User: The target is a monooxygenase from Arthrobacter: MLNLVIFDFPFEGPFGAEMATAFAPLAAEIDKQPGLIWKVWTEKPGEKAAGGVYLFADAAAADDFIELHSARLESLGVKGVAINQHEVNEPLTAITNASLSRD

The starting binder is: DDAIEEILEELARRSESISDAYIAFLLDAYYFAKERGYSSSQFKTMLAIILPPFASEDQEELVREYYEAIIAAYEASQKEEEENASQ

The predicted pose of the binder on its target:
């Protein structure tokens, strides 16, 4: 069952094109995450927040990702992290034309 | 400045789960932040969210130790620059 994970956290920058330049190598490493189908990188520059929407192939991959990153963020003292995990309604999502597979 | 490179070289030697490409990215991120004049707080936040996935708790503890060293190197570098600028 496909699982969607939404991460949101306080973040002081960079944003936009500067973010893209600085974080391209990290994006390449994240693309290697086991079970990851895709990630949408999100940001709210005016509110000092950033995040991502991740689509995982199954719940185990999503659970492993969340557990690992939650523990790390907590141990480093990062506050205000919001994490939400959902199952995907695939028939409805297909009608609304979203990609649910990795090429 | 020399401190960051030694820290990352040692992390690379001791880590079983961090790729050489990711070590190079950490070095680039450090100098990227310095070049832009990021505060210690901005650098800490940037560093905290770029943690790679890890398979074992022992490797997680190792990475945390070195991330603390990286942050300390950044803070020391900023303090040195501030002292030189005020002379």
């Amino acid at each position: 069952m496909l699982n969607l994970v939404i991460f949101d956290f306080p973040f002081e920058g960079p944003f936009g094109a500067e973010m893209a330049t600085a974080f391209a190598p990290l994006a390449a490493e994240i693309d290697k995450q086991p079970g990851l189908i895709w990630k949408v990188w999100t940001e709210k520059p005016g509110e000092k927040a950033a995040g991502g929407v991740y689509l995982f192939a199954d719940a185990a991959a999503a659970d492993d990702f969340i557990e690992l990153h939650s523990a790390r963020l907590e141990s480093l003292g990062v506050k205000g992290v919001a994490i939400n995990q959902h199952e995907v309604n695939e028939p409805l999502t297909a009608i609304t034309n979203a990609s649910l597979s990795r090429d | 400045d020399d401190a960051i490179e030694e820290i990352l070289e040692e992390l690379a030697r001791r880590s079983e789960s961090i790729s050489d490409a990711y070590i190079a990215f950490l070095l680039d991120a450090y100098y990227f932040a310095k070049e832009r004049g990021y505060s210690s707080s901005q650098f800490k936040t940037m560093l905290a969210i770029i943690l790679p996935p890890f398979a074992s708790e022992d490797q997680e503890e190792l990475v945390r130790e070195y991330y603390e060293a990286i942050i300390a190197a950044y803070e020391a570098s900023q303090k040195e620059e501030e002292e030189n600028a005020s002379q």

Expert: Every structure and binding outcome here is predicted by computation, not measured.

User: Is mutating the binder's proline 52 to serine harmful or helpful?

Expert: Very helpful, the predictions say. The starting binder has no reliable placement, whereas this one docks with a backbone hydrogen bond between its Ser52, in helix 3, and the target's Arg72. Removing proline's ring may let the helix settle. This becomes the best design so far.

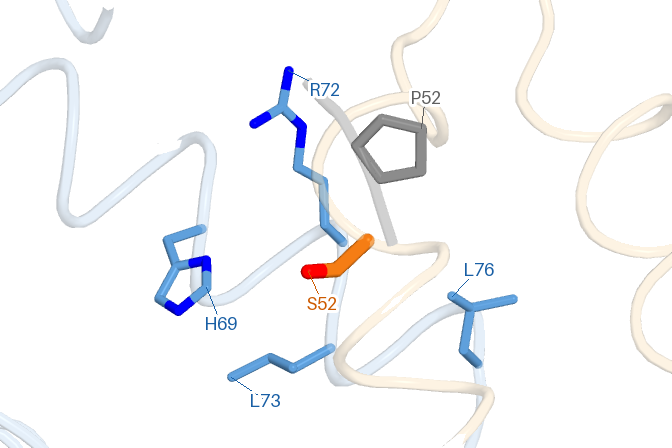
Proline 52 to serine near the target's His69 and Arg72, with the old binder laid onto the new pose (old side chain gray, new orange, target residues blue). Throughout, dashed lines are the polar contacts of just the one model drawn; only those that persist from model to model count as bonds in the text.

User: Would it bind better or worse after threonine 45 to serine, isoleucine 50 to glutamine and glutamate 60 to tyrosine?

Expert: Far worse, in the model. The original residues rest against the target's Phe11, Phe23 and Ser75, respectively; afterward, no dependable pose emerges. Polar glutamine may suit Phe23 poorly, but the mutations can't be judged separately. None is kept.

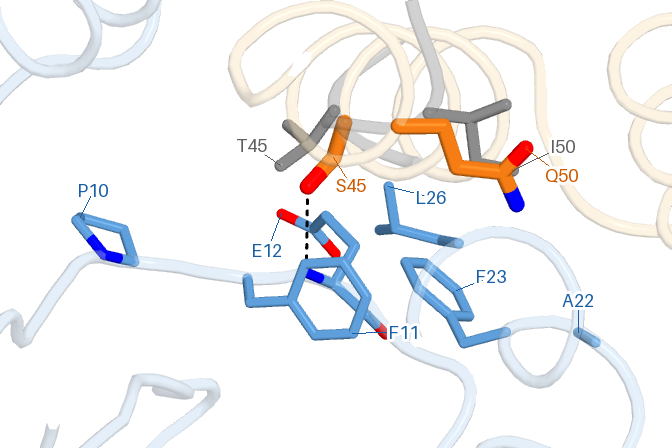
Threonine 45 to serine and isoleucine 50 to glutamine, near the target's Phe11 and Phe23.

User: Are arginine 36 to lysine, serine 41 to glycine and valine 63 to methionine neutral together?

Expert: No, they are predicted to be very detrimental, and are dropped. Lys36 preserves the salt bridge to the target's Glu18, and position 63 still only grazes its Leu76. But Gly41 loses serine's hydrogen bond to the target's Glu12, while the binder's Gln42 and Ile49 also lose contacts. Glycine might loosen helix 3, though it isn't tested alone.

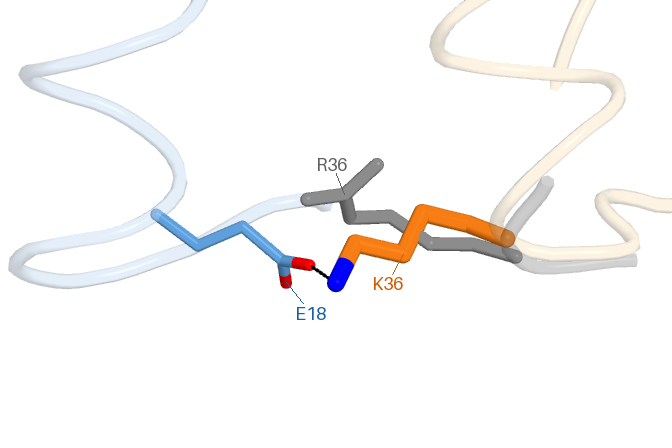
Arginine 36 to lysine beside the target's Glu18.

User: Is tyrosine 38 to phenylalanine harmful or helpful?

Expert: Harmful to predicted binding, so tyrosine stays. Either ring in this binder loop lies against the target's Pro14, but the binder's Ile50 loses contact with the target's Phe23. The contacts don't show why removing a hydroxyl does that.

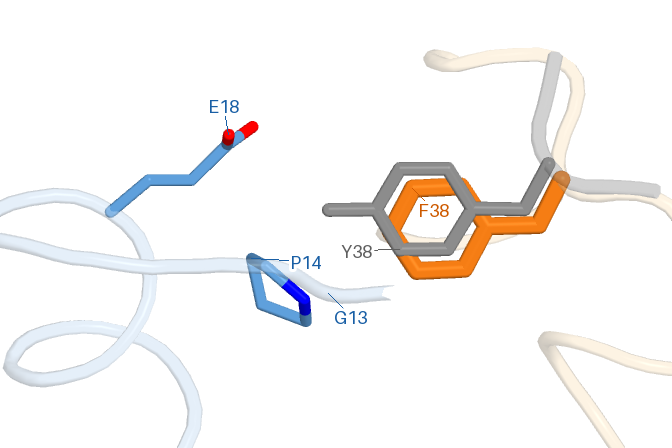
Tyrosine 38 to phenylalanine near the target's Pro14 and Glu18.

User: Better or worse after phenylalanine 32 to methionine?

Expert: Neither; predicted binding is similar, and the mutation isn't adopted. In helix 2, Phe32 covers the target's Pro14, Glu18 and Ala22. Methionine retains only Ala22, but the binder's Met46 picks up Pro14, perhaps compensating.

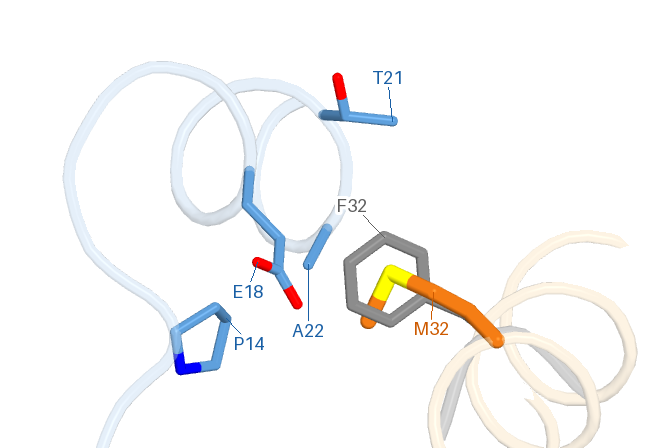
Phenylalanine 32 to methionine near the target's Pro14, Glu18 and Ala22.

User: Is serine 52 to aspartate neutral?

Expert: No, it is computed to be strongly detrimental. Position 52 trades its backbone hydrogen bond with the target's Arg72 for a hydrogen bond to His69 and contact with Leu73. The binder's Gln42 also leaves the target's Gly13. Placing a charge beside leucine may be costly. Serine stays.

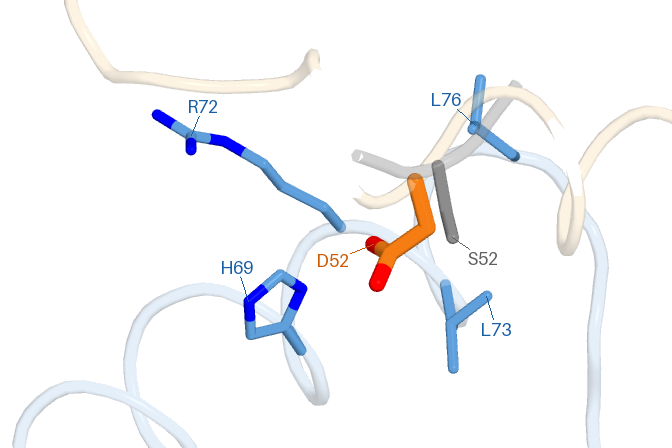
Serine 52 to aspartate among the target's His69, Arg72 and Leu73.

User: Does proline 53 to glutamine harm or help?

Expert: It is expected to harm. Pro53 touches the target's Leu26 and makes a backbone hydrogen bond with Arg72. Glutamine keeps Leu26 and reaches Ile30 and His69, but loses that bond. The rigid ring may shape this part of helix 3, and it is retained.

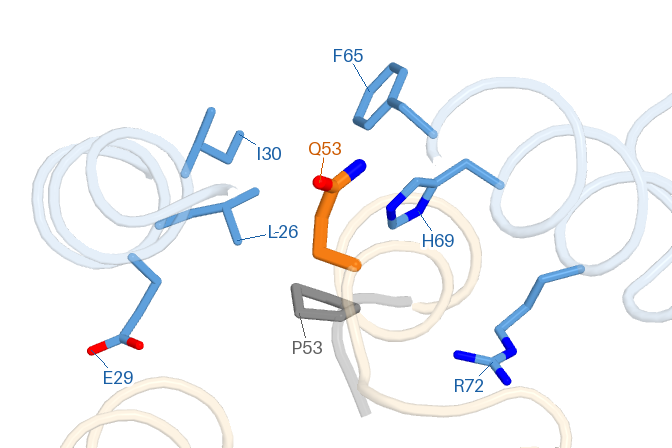
Proline 53 to glutamine near the target's Leu26, Ile30, His69 and Arg72.

User: Better or worse after serine 39 to proline, threonine 45 to serine and glutamate 60 to aspartate?

Expert: Better, by prediction. Ser45 shifts from the target's Phe11 to Glu12, hydrogen-bonding to its backbone. In helix 4, Asp60 hydrogen-bonds to the target's Ser75, which glutamate merely touched. Pro39 gives up a faint contact with Glu12 but might stiffen the binder's loop. Short polar side chains plausibly fit these partners, though no mutation can be credited alone. All three enter the best design so far.

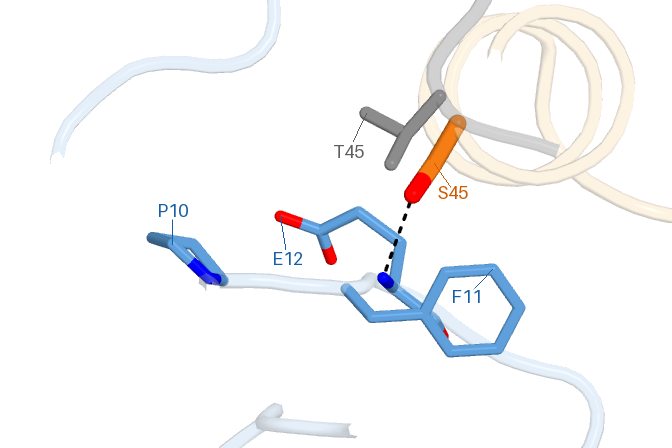
Threonine 45 to serine beside the target's Phe11 and Glu12.

User: Is serine 56 to glutamate a neutral change?

Expert: No, it's detrimental in the model. This loop serine lies against the target's Arg72. Glutamate makes a backbone hydrogen bond there instead, while the binder's Ala55 loses Arg72 and its Pro53 loses the target's Glu29. The longer side chain may disturb that fit, so serine stays.

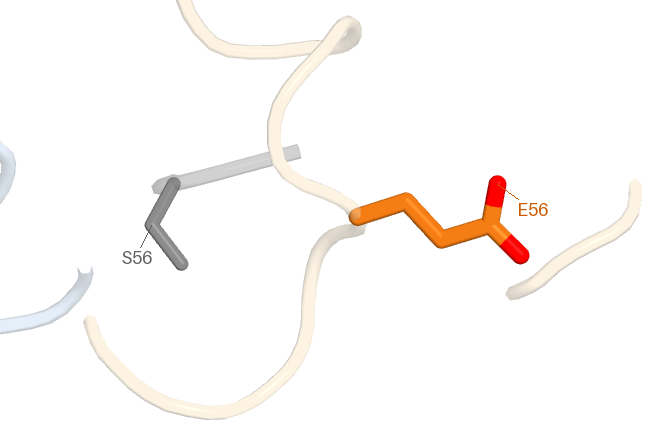
Serine 56 to glutamate, with the old binder laid onto the new pose and no target residue close enough to draw.

User: Is alanine 48 to proline harmful or helpful?

Expert: Very harmful to predicted binding, and it is discarded. Proline sits more closely against the target's Leu76 and Val78 than alanine does, but it cannot donate a backbone hydrogen bond and probably distorts helix 3. The binder's Tyr22 and Pro53 both lose the target's Glu29.

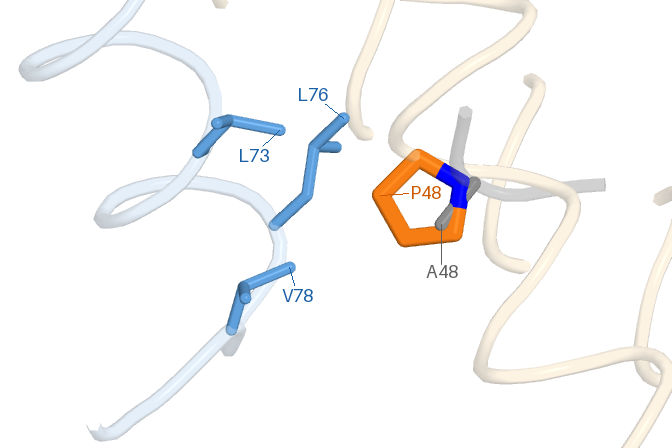
Alanine 48 to proline beside the target's Leu76 and Val78.

User: Would binding be better or worse after valine 63 to tryptophan?

Expert: Worse, as modelled. Like valine, tryptophan only brushes the target's Leu76, and the binder's neighboring Arg64 loses its hydrogen bond to the target's Ser75. The bulk may nudge helix 4 without adding useful contact. Valine remains.

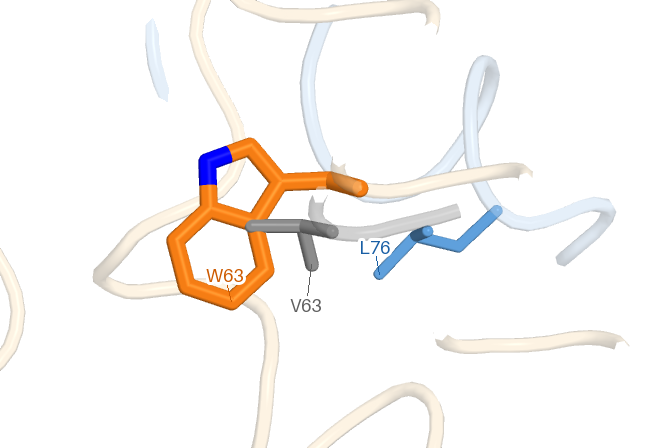
Valine 63 to tryptophan near the target's Leu76.

User: Are serine 41 to glycine, isoleucine 50 to glutamine and aspartate 60 to tyrosine neutral together?

Expert: No, they are predicted to be detrimental, and none is kept. Position 41 skims the target's Glu12 either way. Gln50 still meets the target's Phe23 and adds a hydrogen bond to Ala22's backbone, but Tyr60 forfeits the bond to Ser75. Which mutation matters most is unresolved.

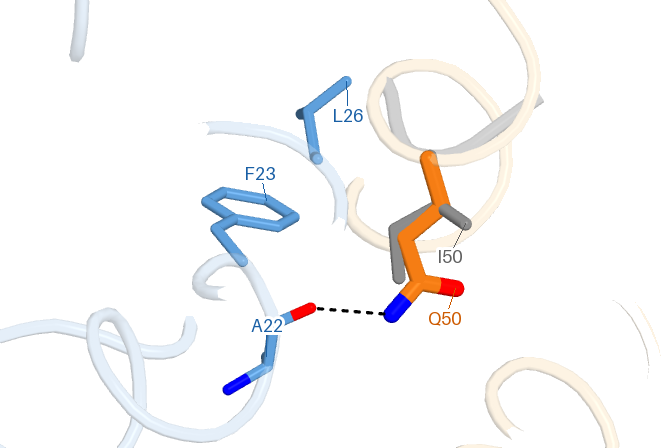
Isoleucine 50 to glutamine near the target's Ala22 and Phe23.

User: Is phenylalanine 25 to isoleucine harmful or helpful?

Expert: Harmful, the model suggests. From helix 2, Phe25 spans the target's Ala22, Pro25 and Leu26. Isoleucine swaps Ala22 for Glu29, and the binder's Pro53 loses both Leu26 and Glu29. A broad ring seems to cover this hydrophobic patch better than a branched chain, and it stays.

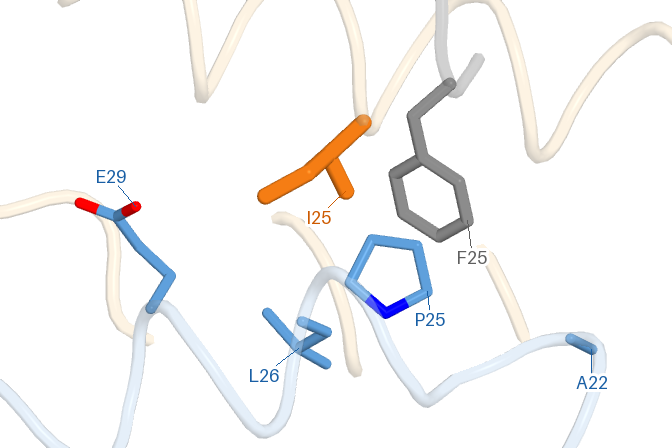
Phenylalanine 25 to isoleucine near the target's Ala22, Pro25, Leu26 and Glu29.

User: Better or worse after aspartate 60 to serine?

Expert: Neither; it is expected to bind similarly, and aspartate is kept. Serine loses the hydrogen bond to the target's Ser75, while the binder's Arg64 switches to Ser75's backbone. Aspartate's bond therefore looks dispensable.

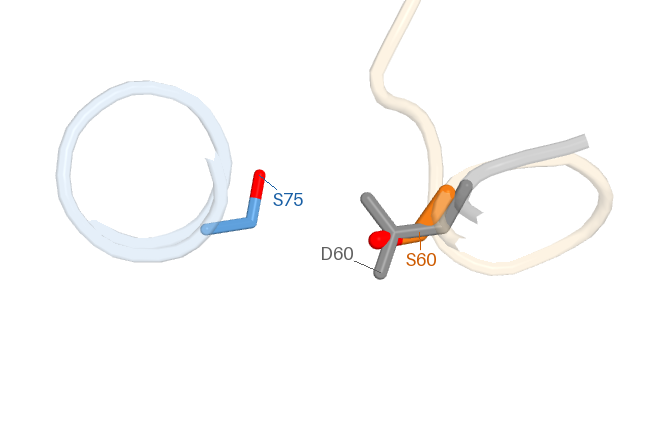
Aspartate 60 to serine beside the target's Ser75.

User: Are alanine 29 to glycine, serine 56 to glutamate and alanine 76 to lysine neutral together?

Expert: No, predicted binding weakens, so they are set aside. Glu56 turns serine's contact with the target's Arg72 into a salt bridge, but the binder's Phe25 loses the target's Leu26. Binder positions 29 and 76 make no lasting target contact before or after. Glycine could destabilize helix 2, although Glu56 is also unfavorable alone.

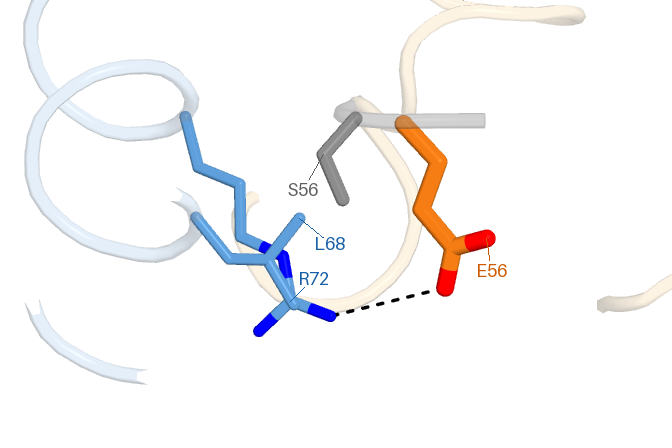
Serine 56 to glutamate near the target's Leu68 and Arg72.

User: Are isoleucine 49 to leucine, isoleucine 50 to glutamine and aspartate 60 to tyrosine harmful or helpful?

Expert: Very harmful, by prediction, and they aren't kept. Leu49 retains the target's Phe9, Phe11 and Phe23, Gln50 adds its bond to Ala22's backbone while still touching Phe23, and Tyr60 leaves Ser75 for Arg72. The binder's Tyr22, Met46 and Pro53 lose contacts, suggesting a shifted fit that can't be pinned on one mutation.

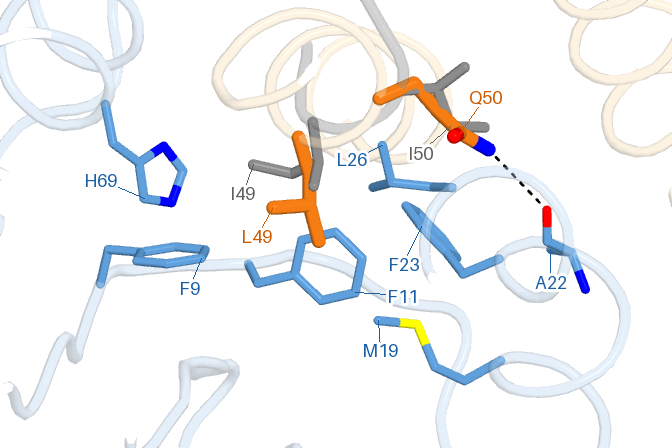
Isoleucine 49 to leucine and isoleucine 50 to glutamine, near the target's Phe9, Phe11 and Phe23.

User: Which design is best overall, and what does this target want?

Expert: The round eight design, carrying Pro39, Ser45, Ser52 and Asp60, has a confident modelled interface and is predicted to bind far better than the start: DDAIEEILEELARRSESISDAYIAFLLDAYYFAKERGYPSSQFKSMLAIILSPFASEDQDELVREYYEAIIAAYEASQKEEEENASQ

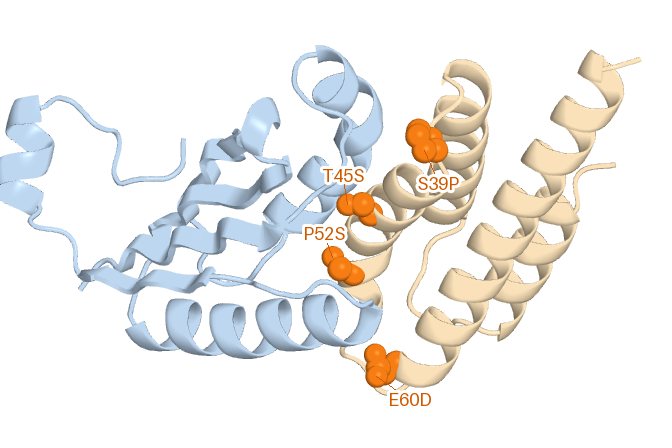
The final complex, with the target pale blue, the binder pale orange and side chains that differ from the start as orange spheres.

The predictions favor a hydrophobic center: the binder's Met46, Ile49 and Ile50 against the target's Phe23, with Ile49 also reaching Phe9 and Phe11. Beside it, they favor rings at binder positions 25 and 53, over the target's Leu26, while position 32 accepts phenylalanine or methionine.

Around that center, the favored design pairs its Arg36 and Tyr38 with the target's Glu18, its Ser45 with Glu12, and its Asp60 and Arg64 with Ser75, though serine also serves at 60. Near the target's Arg72, small, uncharged serines fare best at binder positions 52 and 56.

The predictions disfavor proline at binder positions 48 and 52, acidic side chains at 52 and 56, tryptophan at 63 and removing Tyr38's hydroxyl. Gln50 with Tyr60, and the glycine mutations, also fare poorly, but are seen only in combinations.